Nanobody substitutions at the surface of a GIPC GH2 domain

The target, a GH2 domain from a rodent GIPC protein: MHYLVILSLKPSEAKAKAIEKVDDLLELYMGIRDIDLATTMFEAGKDKRNPDEFAVALDETLGDFAFPDEFVFDVWGAIGDAKQGR

The starting nanobody: DVQLVESGGGSVQAGGSLRLSCAASGKISSKYAMGWFRQAPGKEREGVAAGIFSIGRTYYADSVKGRFTVSLDNAENTVYLQMNSLKPEDTALYYCAAARNLRAFWKDPDEVDYWGQGTQVTVSS

This is the structural model for those sequences.
Amino acid sequence: MHYLVILSLKPSEAKAKAIEKVDDLLELYMGIRDIDLATTMFEAGKDKRNPDEFAVALDETLGDFAFPDEFVFDVWGAIGDAKQGR
Amino acid sequence: DVQLVESGGGSVQAGGSLRLSCAASGKISSKYAMGWFRQAPGKEREGVAAGIFSIGRTYYADSVKGRFTVSLDNAENTVYLQMNSLKPEDTALYYCAAARNLRAFWKDPDEVDYWGQGTQVTVSS
């Protein structure tokens, strides 16, 4: 079921892939794995139009804790890929 | 300027428990991850436990998972490390630390913004 890959992913498959990528980015940039946090970040950004809106939404959702800019930018890329079925 | 002051270190038999405290002077905003490092003789300083308390997330080195718990008392502006089932290998100088992100604890200690002076924990057989 989950192993059938064609030209683009179903919305639920794209979301799952993006959340896994965000968790991979958490490990790469922060040294942690936390799928619940990754899900929270995806949900904060899925309806945003640009990376600036995403950064604001992340700050509002997660409090004042700052994430490195490169991490935020890469997370935005993963969300964008999911929106396009990639 | 922020100061971190640790207390609660001491000597204990293997299997025992200790609770370390880290009182912060001044306002450490919710922008900081806070937690603990340790350094045993002849070894490099290593991250032990850290949290992003504004979102209720805590993280641990594999060697202490299930035995140590890091927590925050907002009213007292104090971070705790509860250490249970202590082993001789836990003997070390324990440091409280605050940093803008978790990378400081797990990848790059040079990114720690504030260090405490350390409190000694000695676990005897």

The site combined a target loop carrying G31, I32 and D34 with helical residues, including Y29, L37, L62, D64 and F65. The nanobody's CDR2 faced D34 and the hydrophobic L37, L62 and F65, its CDR3 lay along Y29 to I32, and its CDR1 reached D64 and F65. Numbering is sequential along each chain, with no antibody scheme. All structures and binding effects here are a model's plausible guesses, not measurements.

The first design changed I to P at position 55 and R to K at 57 in CDR2, and L to V at 102 in CDR3. The predicted effect was positive, and it became the parent. Position 55 moved from the target's L37 and L62 to F65. K57 kept the salt bridge to D34 and also lay against F65, while V102 gave up I32. The nanobody's Y59 reached F65 as A33 left it, and N101 and R103 gained hydrogen bonds to the target backbone at A66 and Y29. The gain may reflect this broader resettling.

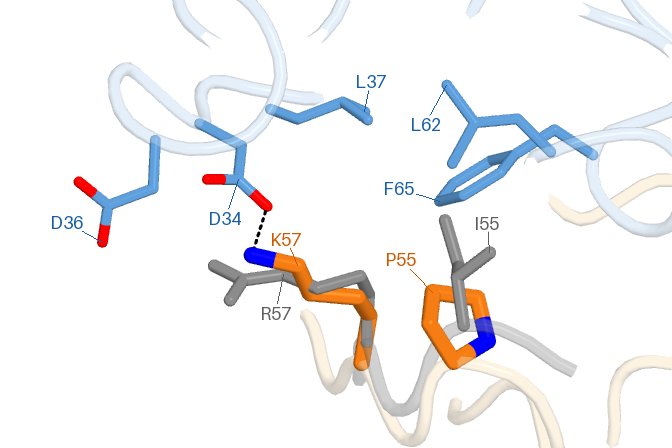
R to K at position 57 and I to P at 55 near target D34, L37, L62 and F65, with old side chains gray, new ones orange and target residues blue. Here and below, any dashes link polar atoms that lie close in one sampled model; a bond that most other predictions lack is treated as absent in the text.

Changing S to N at position 30 in CDR1, with N to R at 101 and R to Q at 103 in CDR3, scored far below the parent. No reliable pose emerged. S30 had only grazed the target's D64, so disturbing the two new backbone hydrogen bonds seemed the likelier cause.

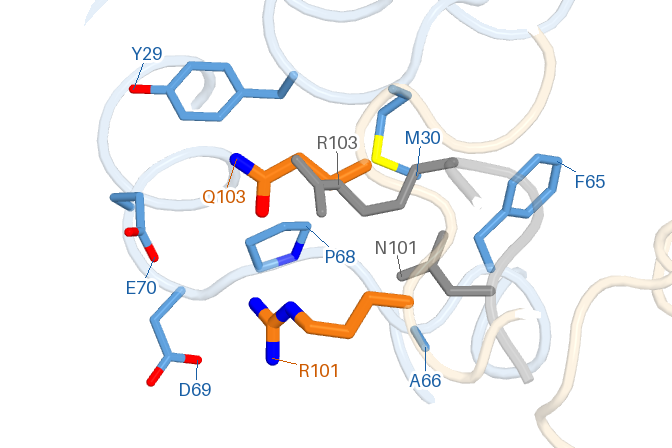
R to Q at position 103 and N to R at 101, with target Y29, M30 and A66.

I to K at position 52, Y to F at 59 and K to L at 107 were predicted to destabilize the complex greatly. K52 gained a hydrogen bond to the target's D64 backbone, but F59 lacked the hydroxyl that had bonded to D34. L107 rested on Y29 to G31, with no amine to bond to the backbone of E27 and L28. The new contacts apparently could not repay those polar losses.

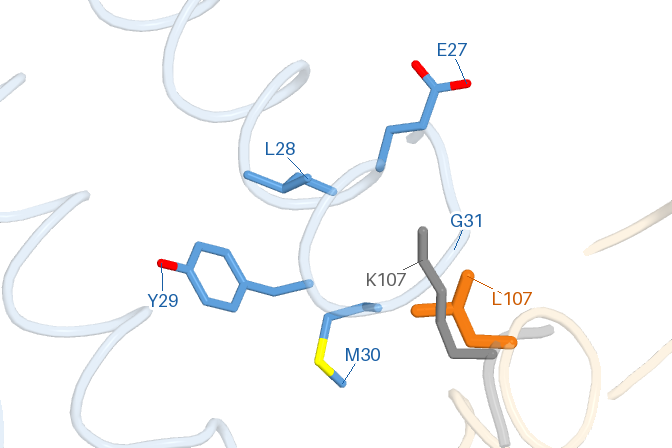
K to L at position 107 beside target E27 to G31.

The combination of P to F at position 55, N to P at 101 and R to S at 103 had a strongly negative predicted effect. Despite its ring, F55 found no consistent partner, and neither did the short S103. P101 merely brushed the target's M30. The backbone bonds to A66, Y29 and E27 were gone, as was K57's contact with F65.

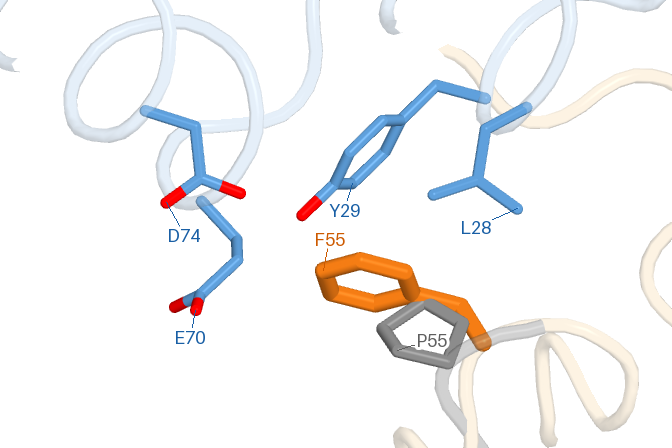
P to F at position 55, with the old binder overlaid on the new pose and target L28, Y29, E70 and D74.

S to A at position 30, I to V at 52 and W to H at 106 were predicted to be very harmful. The nanobody's placement became uncertain. W106 had covered the target's G31, where the absence of a side chain lets a broad ring approach the backbone, and histidine may have covered it less well.

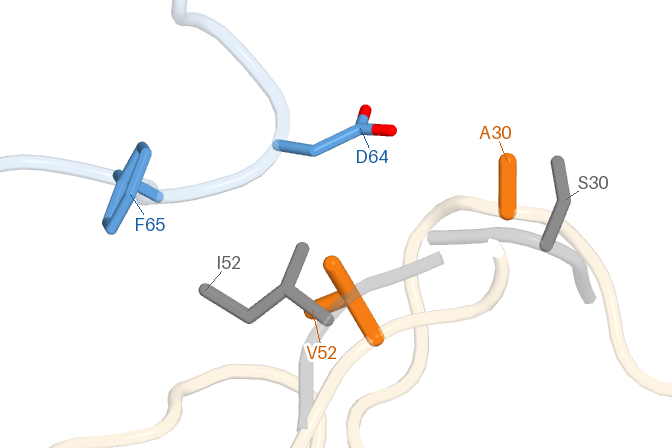
I to V at position 52 and S to A at 30, overlaid on the parent's pose near target D64 and F65.

I to V at position 52 returned with P to Q at 55 and R to A at 100, and the design scored above the parent, replacing it. V52 touched the target's D64 as well as F65. Q55 kept F65, reached L62 and hydrogen bonded to the T61 backbone, a donor role proline cannot play. The nanobody's S54 gained a bond to D64, and K57 fitted more closely against D34. Position 100 remained peripheral. Valine at 52 was thus tolerable, though the improvement belonged to the three substitutions together.

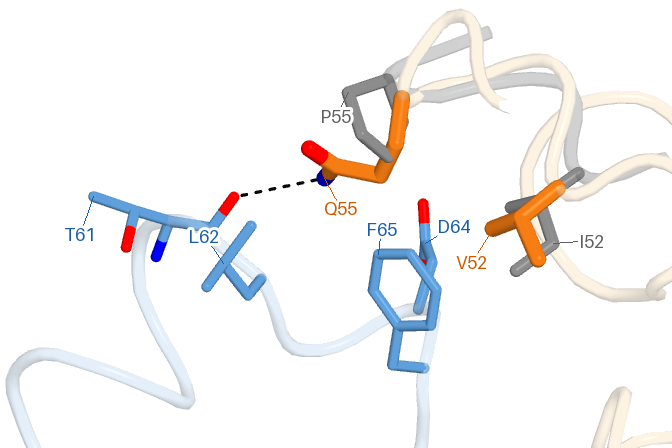
P to Q at position 55 and I to V at 52, with target T61, L62, D64 and F65.

K to W at position 57, N to Y at 101 and K to N at 107 scored far below this new parent. The model found no convincing arrangement. Tryptophan could not preserve the salt bridge to the target's D34, and the other substitutions altered residues bonded to its backbone.

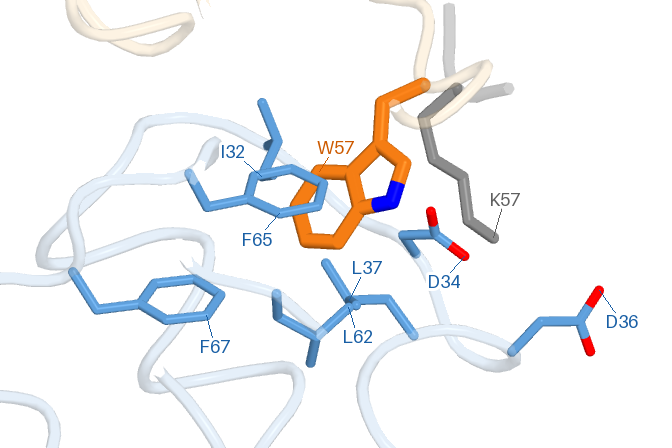
K to W at position 57, overlaid on the parent's pose near target D34, L37 and F65.

For S to E at position 30, Y to T at 59 and R to Y at 103, the predicted effect was sharply negative. The pose was unresolved. Y59 had spanned the target's I32, D34 and F65, probably beyond threonine's reach, and E30 may have brought an unwelcome negative charge near D64.

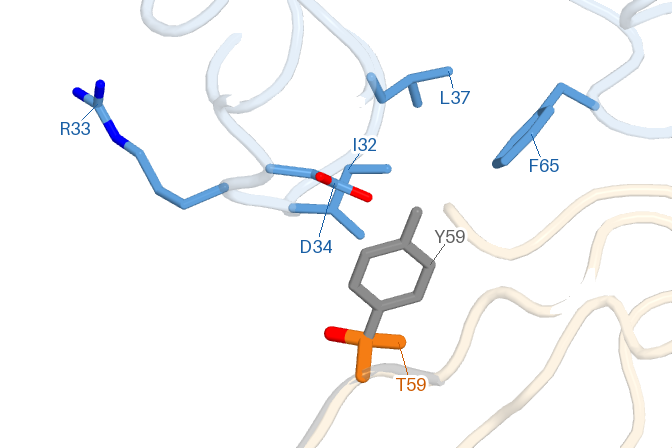
Y to T at position 59, overlaid on the parent's pose near target I32, D34 and F65.

S to A at position 30, Y to F at 59 and W to Y at 106 were predicted to be severely destabilizing. Both aromatic positions stayed aromatic, yet no dependable pose remained. The missing hydroxyl for the target's D34 or the smaller ring over G31 could have been responsible.

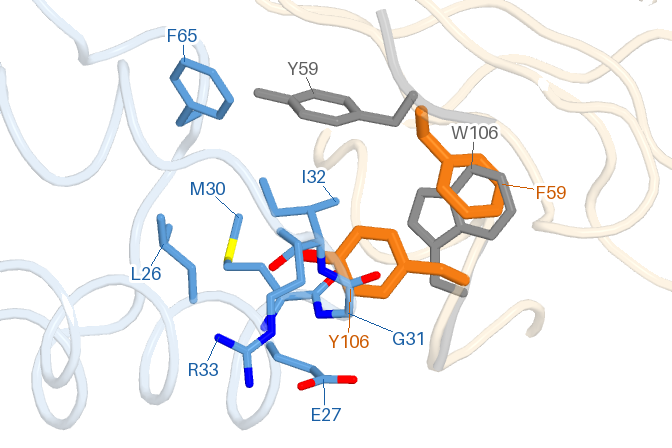
Y to F at position 59 and W to Y at 106, overlaid on the parent's pose near target G31, I32 and F65.

With S to R at position 30, K to R at 57 and R to Y at 103, the design fell far below the parent. R30 made no lasting contact. R57 kept the target's D34 and F65 and added L37, but Q55 lost L62. Y103 still lay on M30 without the Y29 backbone bond, suggesting that bulk did not replace arginine's hydrogen bonding.

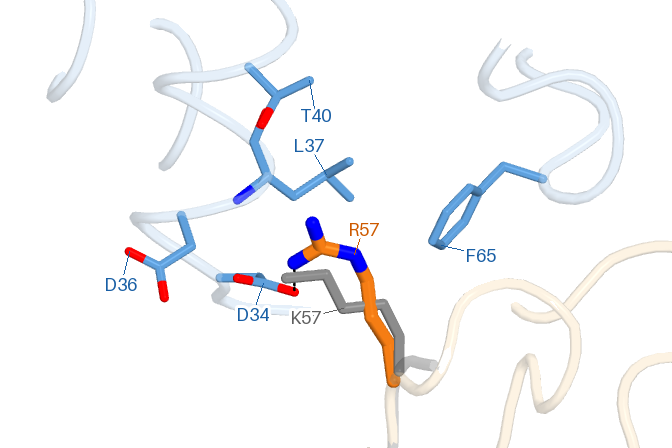
K to R at position 57, with target D34, L37 and F65.

S to A at position 54, K to S at 57 and Y to A at 59 were predicted to do great harm. No trustworthy pose was found. Together they removed the groups that had bonded to the target's acidic D64 and D34, and much of the cover over F65.

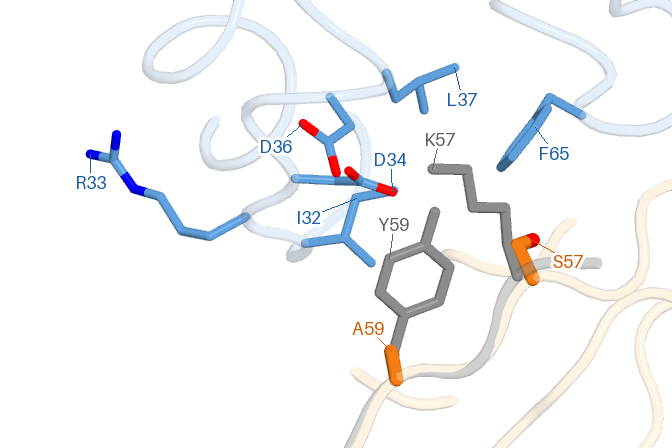
K to S at position 57 and Y to A at 59, overlaid on the parent's pose near target I32, D34 and F65.

The predicted effect of S to D at position 30, K to P at 57 and N to A at 101 was also strongly negative. The binding geometry was uncertain. Proline offered no charge for the target's D34 and may have distorted CDR2, while alanine lacked an amide to offer the A66 backbone.

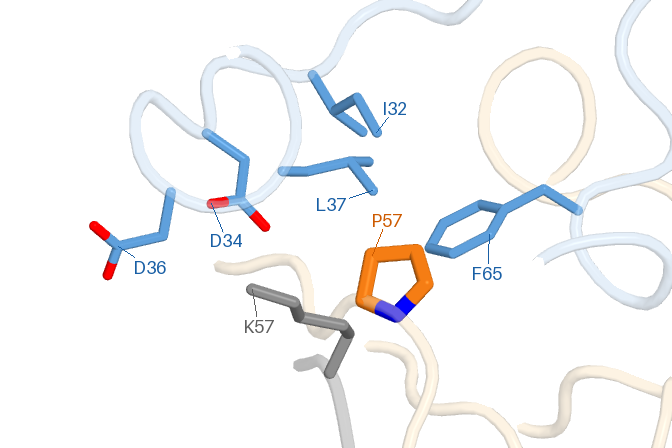
K to P at position 57, overlaid on the parent's pose near target D34 and F65.

Y to R at position 59, A to S at 100 and N to Q at 101 scored far below the parent, without a credible pose. Arginine could in principle pair with the target's D34, but perhaps missed the ring's fit against I32 and F65. Glutamine kept the amide at 101 but lengthened its reach.

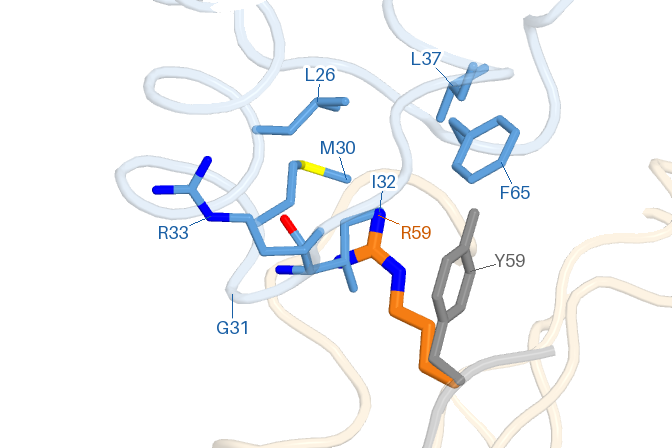
Y to R at position 59, overlaid on the parent's pose near target I32 and F65.

V to I at position 52, Q to L at 55 and K to R at 57 were predicted to destabilize the complex substantially. L55 kept the target's L62 and F65 but lost the T61 bond. I52 left D64, and R57 kept its salt bridge but left F65. The nanobody also lost the S54 bond to D64, Y59's contact with F65 and the K107 bond to E27, though V102 reached I32. Modest local changes seemed to loosen the whole interface.

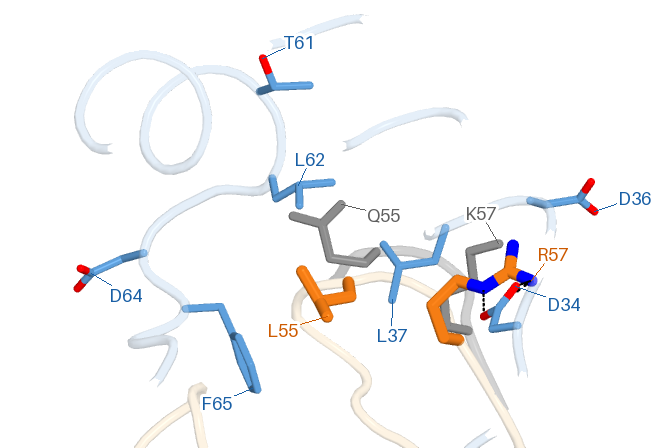
Q to L at position 55 and K to R at 57, with target D34, T61, L62 and F65.

S to R at position 30, S to K at 54 and Y to H at 59 had a large negative predicted effect. No pose could be assigned with confidence. Extra positive charge near the target's D64 did not rescue the design, and histidine was perhaps too short to bridge I32, D34 and F65.

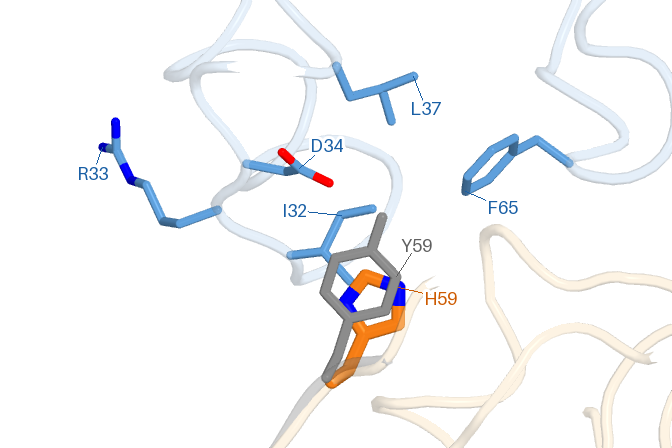
Y to H at position 59, overlaid on the parent's pose near target I32, D34 and F65.

S to W at position 30, Y to H at 59 and N to S at 101 were predicted to be very harmful. The pose was again indeterminate. Shorter side chains may have missed the target's D34 and A66, but without new contacts the cause remained open.

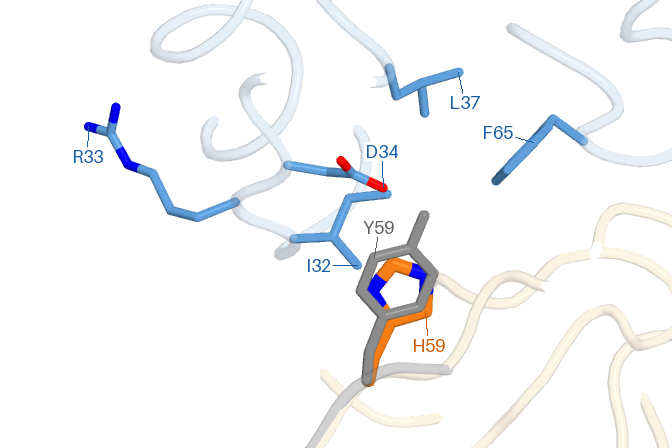
Y to H at position 59, overlaid on the parent's pose beside target I32, R33, D34 and F65.

The sixth design was the best overall, scoring far above the start with a confidently predicted interface. It carried V52, Q55, K57, A100 and V102.

Its sequence: DVQLVESGGGSVQAGGSLRLSCAASGKISSKYAMGWFRQAPGKEREGVAAGVFSQGKTYYADSVKGRFTVSLDNAENTVYLQMNSLKPEDTALYYCAAAANVRAFWKDPDEVDYWGQGTQVTVSS

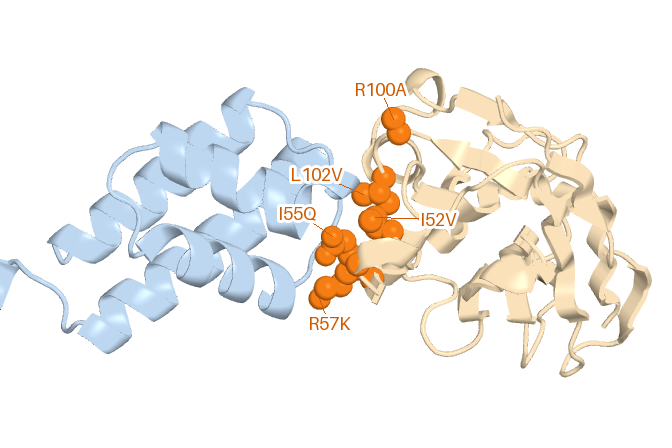
The final complex, with the target pale blue, the binder pale orange and side chains that differ from the start as orange spheres.

The predictions favored a CDR2 that surrounded the target's F65 while hydrogen bonding around it. That meant a compact valine at 52, serine at 54 for D64, glutamine at 55 for L62 and the T61 backbone, and lysine at 57 for D34. Tyrosine at 59 supplied both a ring for I32 and F65 and a hydroxyl for D34. In CDR3, they favored hydrogen bond donors for the target backbone: N101 for A66, R103 for Y29, and K107 for E27 and L28, with the broad W106 over G31.

They argued against trading these polar groups for hydrophobic bulk, or assuming that similar residues were interchangeable. Every design that replaced Y59, N101 or R103 scored far lower, as did every one that altered the peripheral S30. Because substitutions always came in threes, these preferences remained inferences about any single position.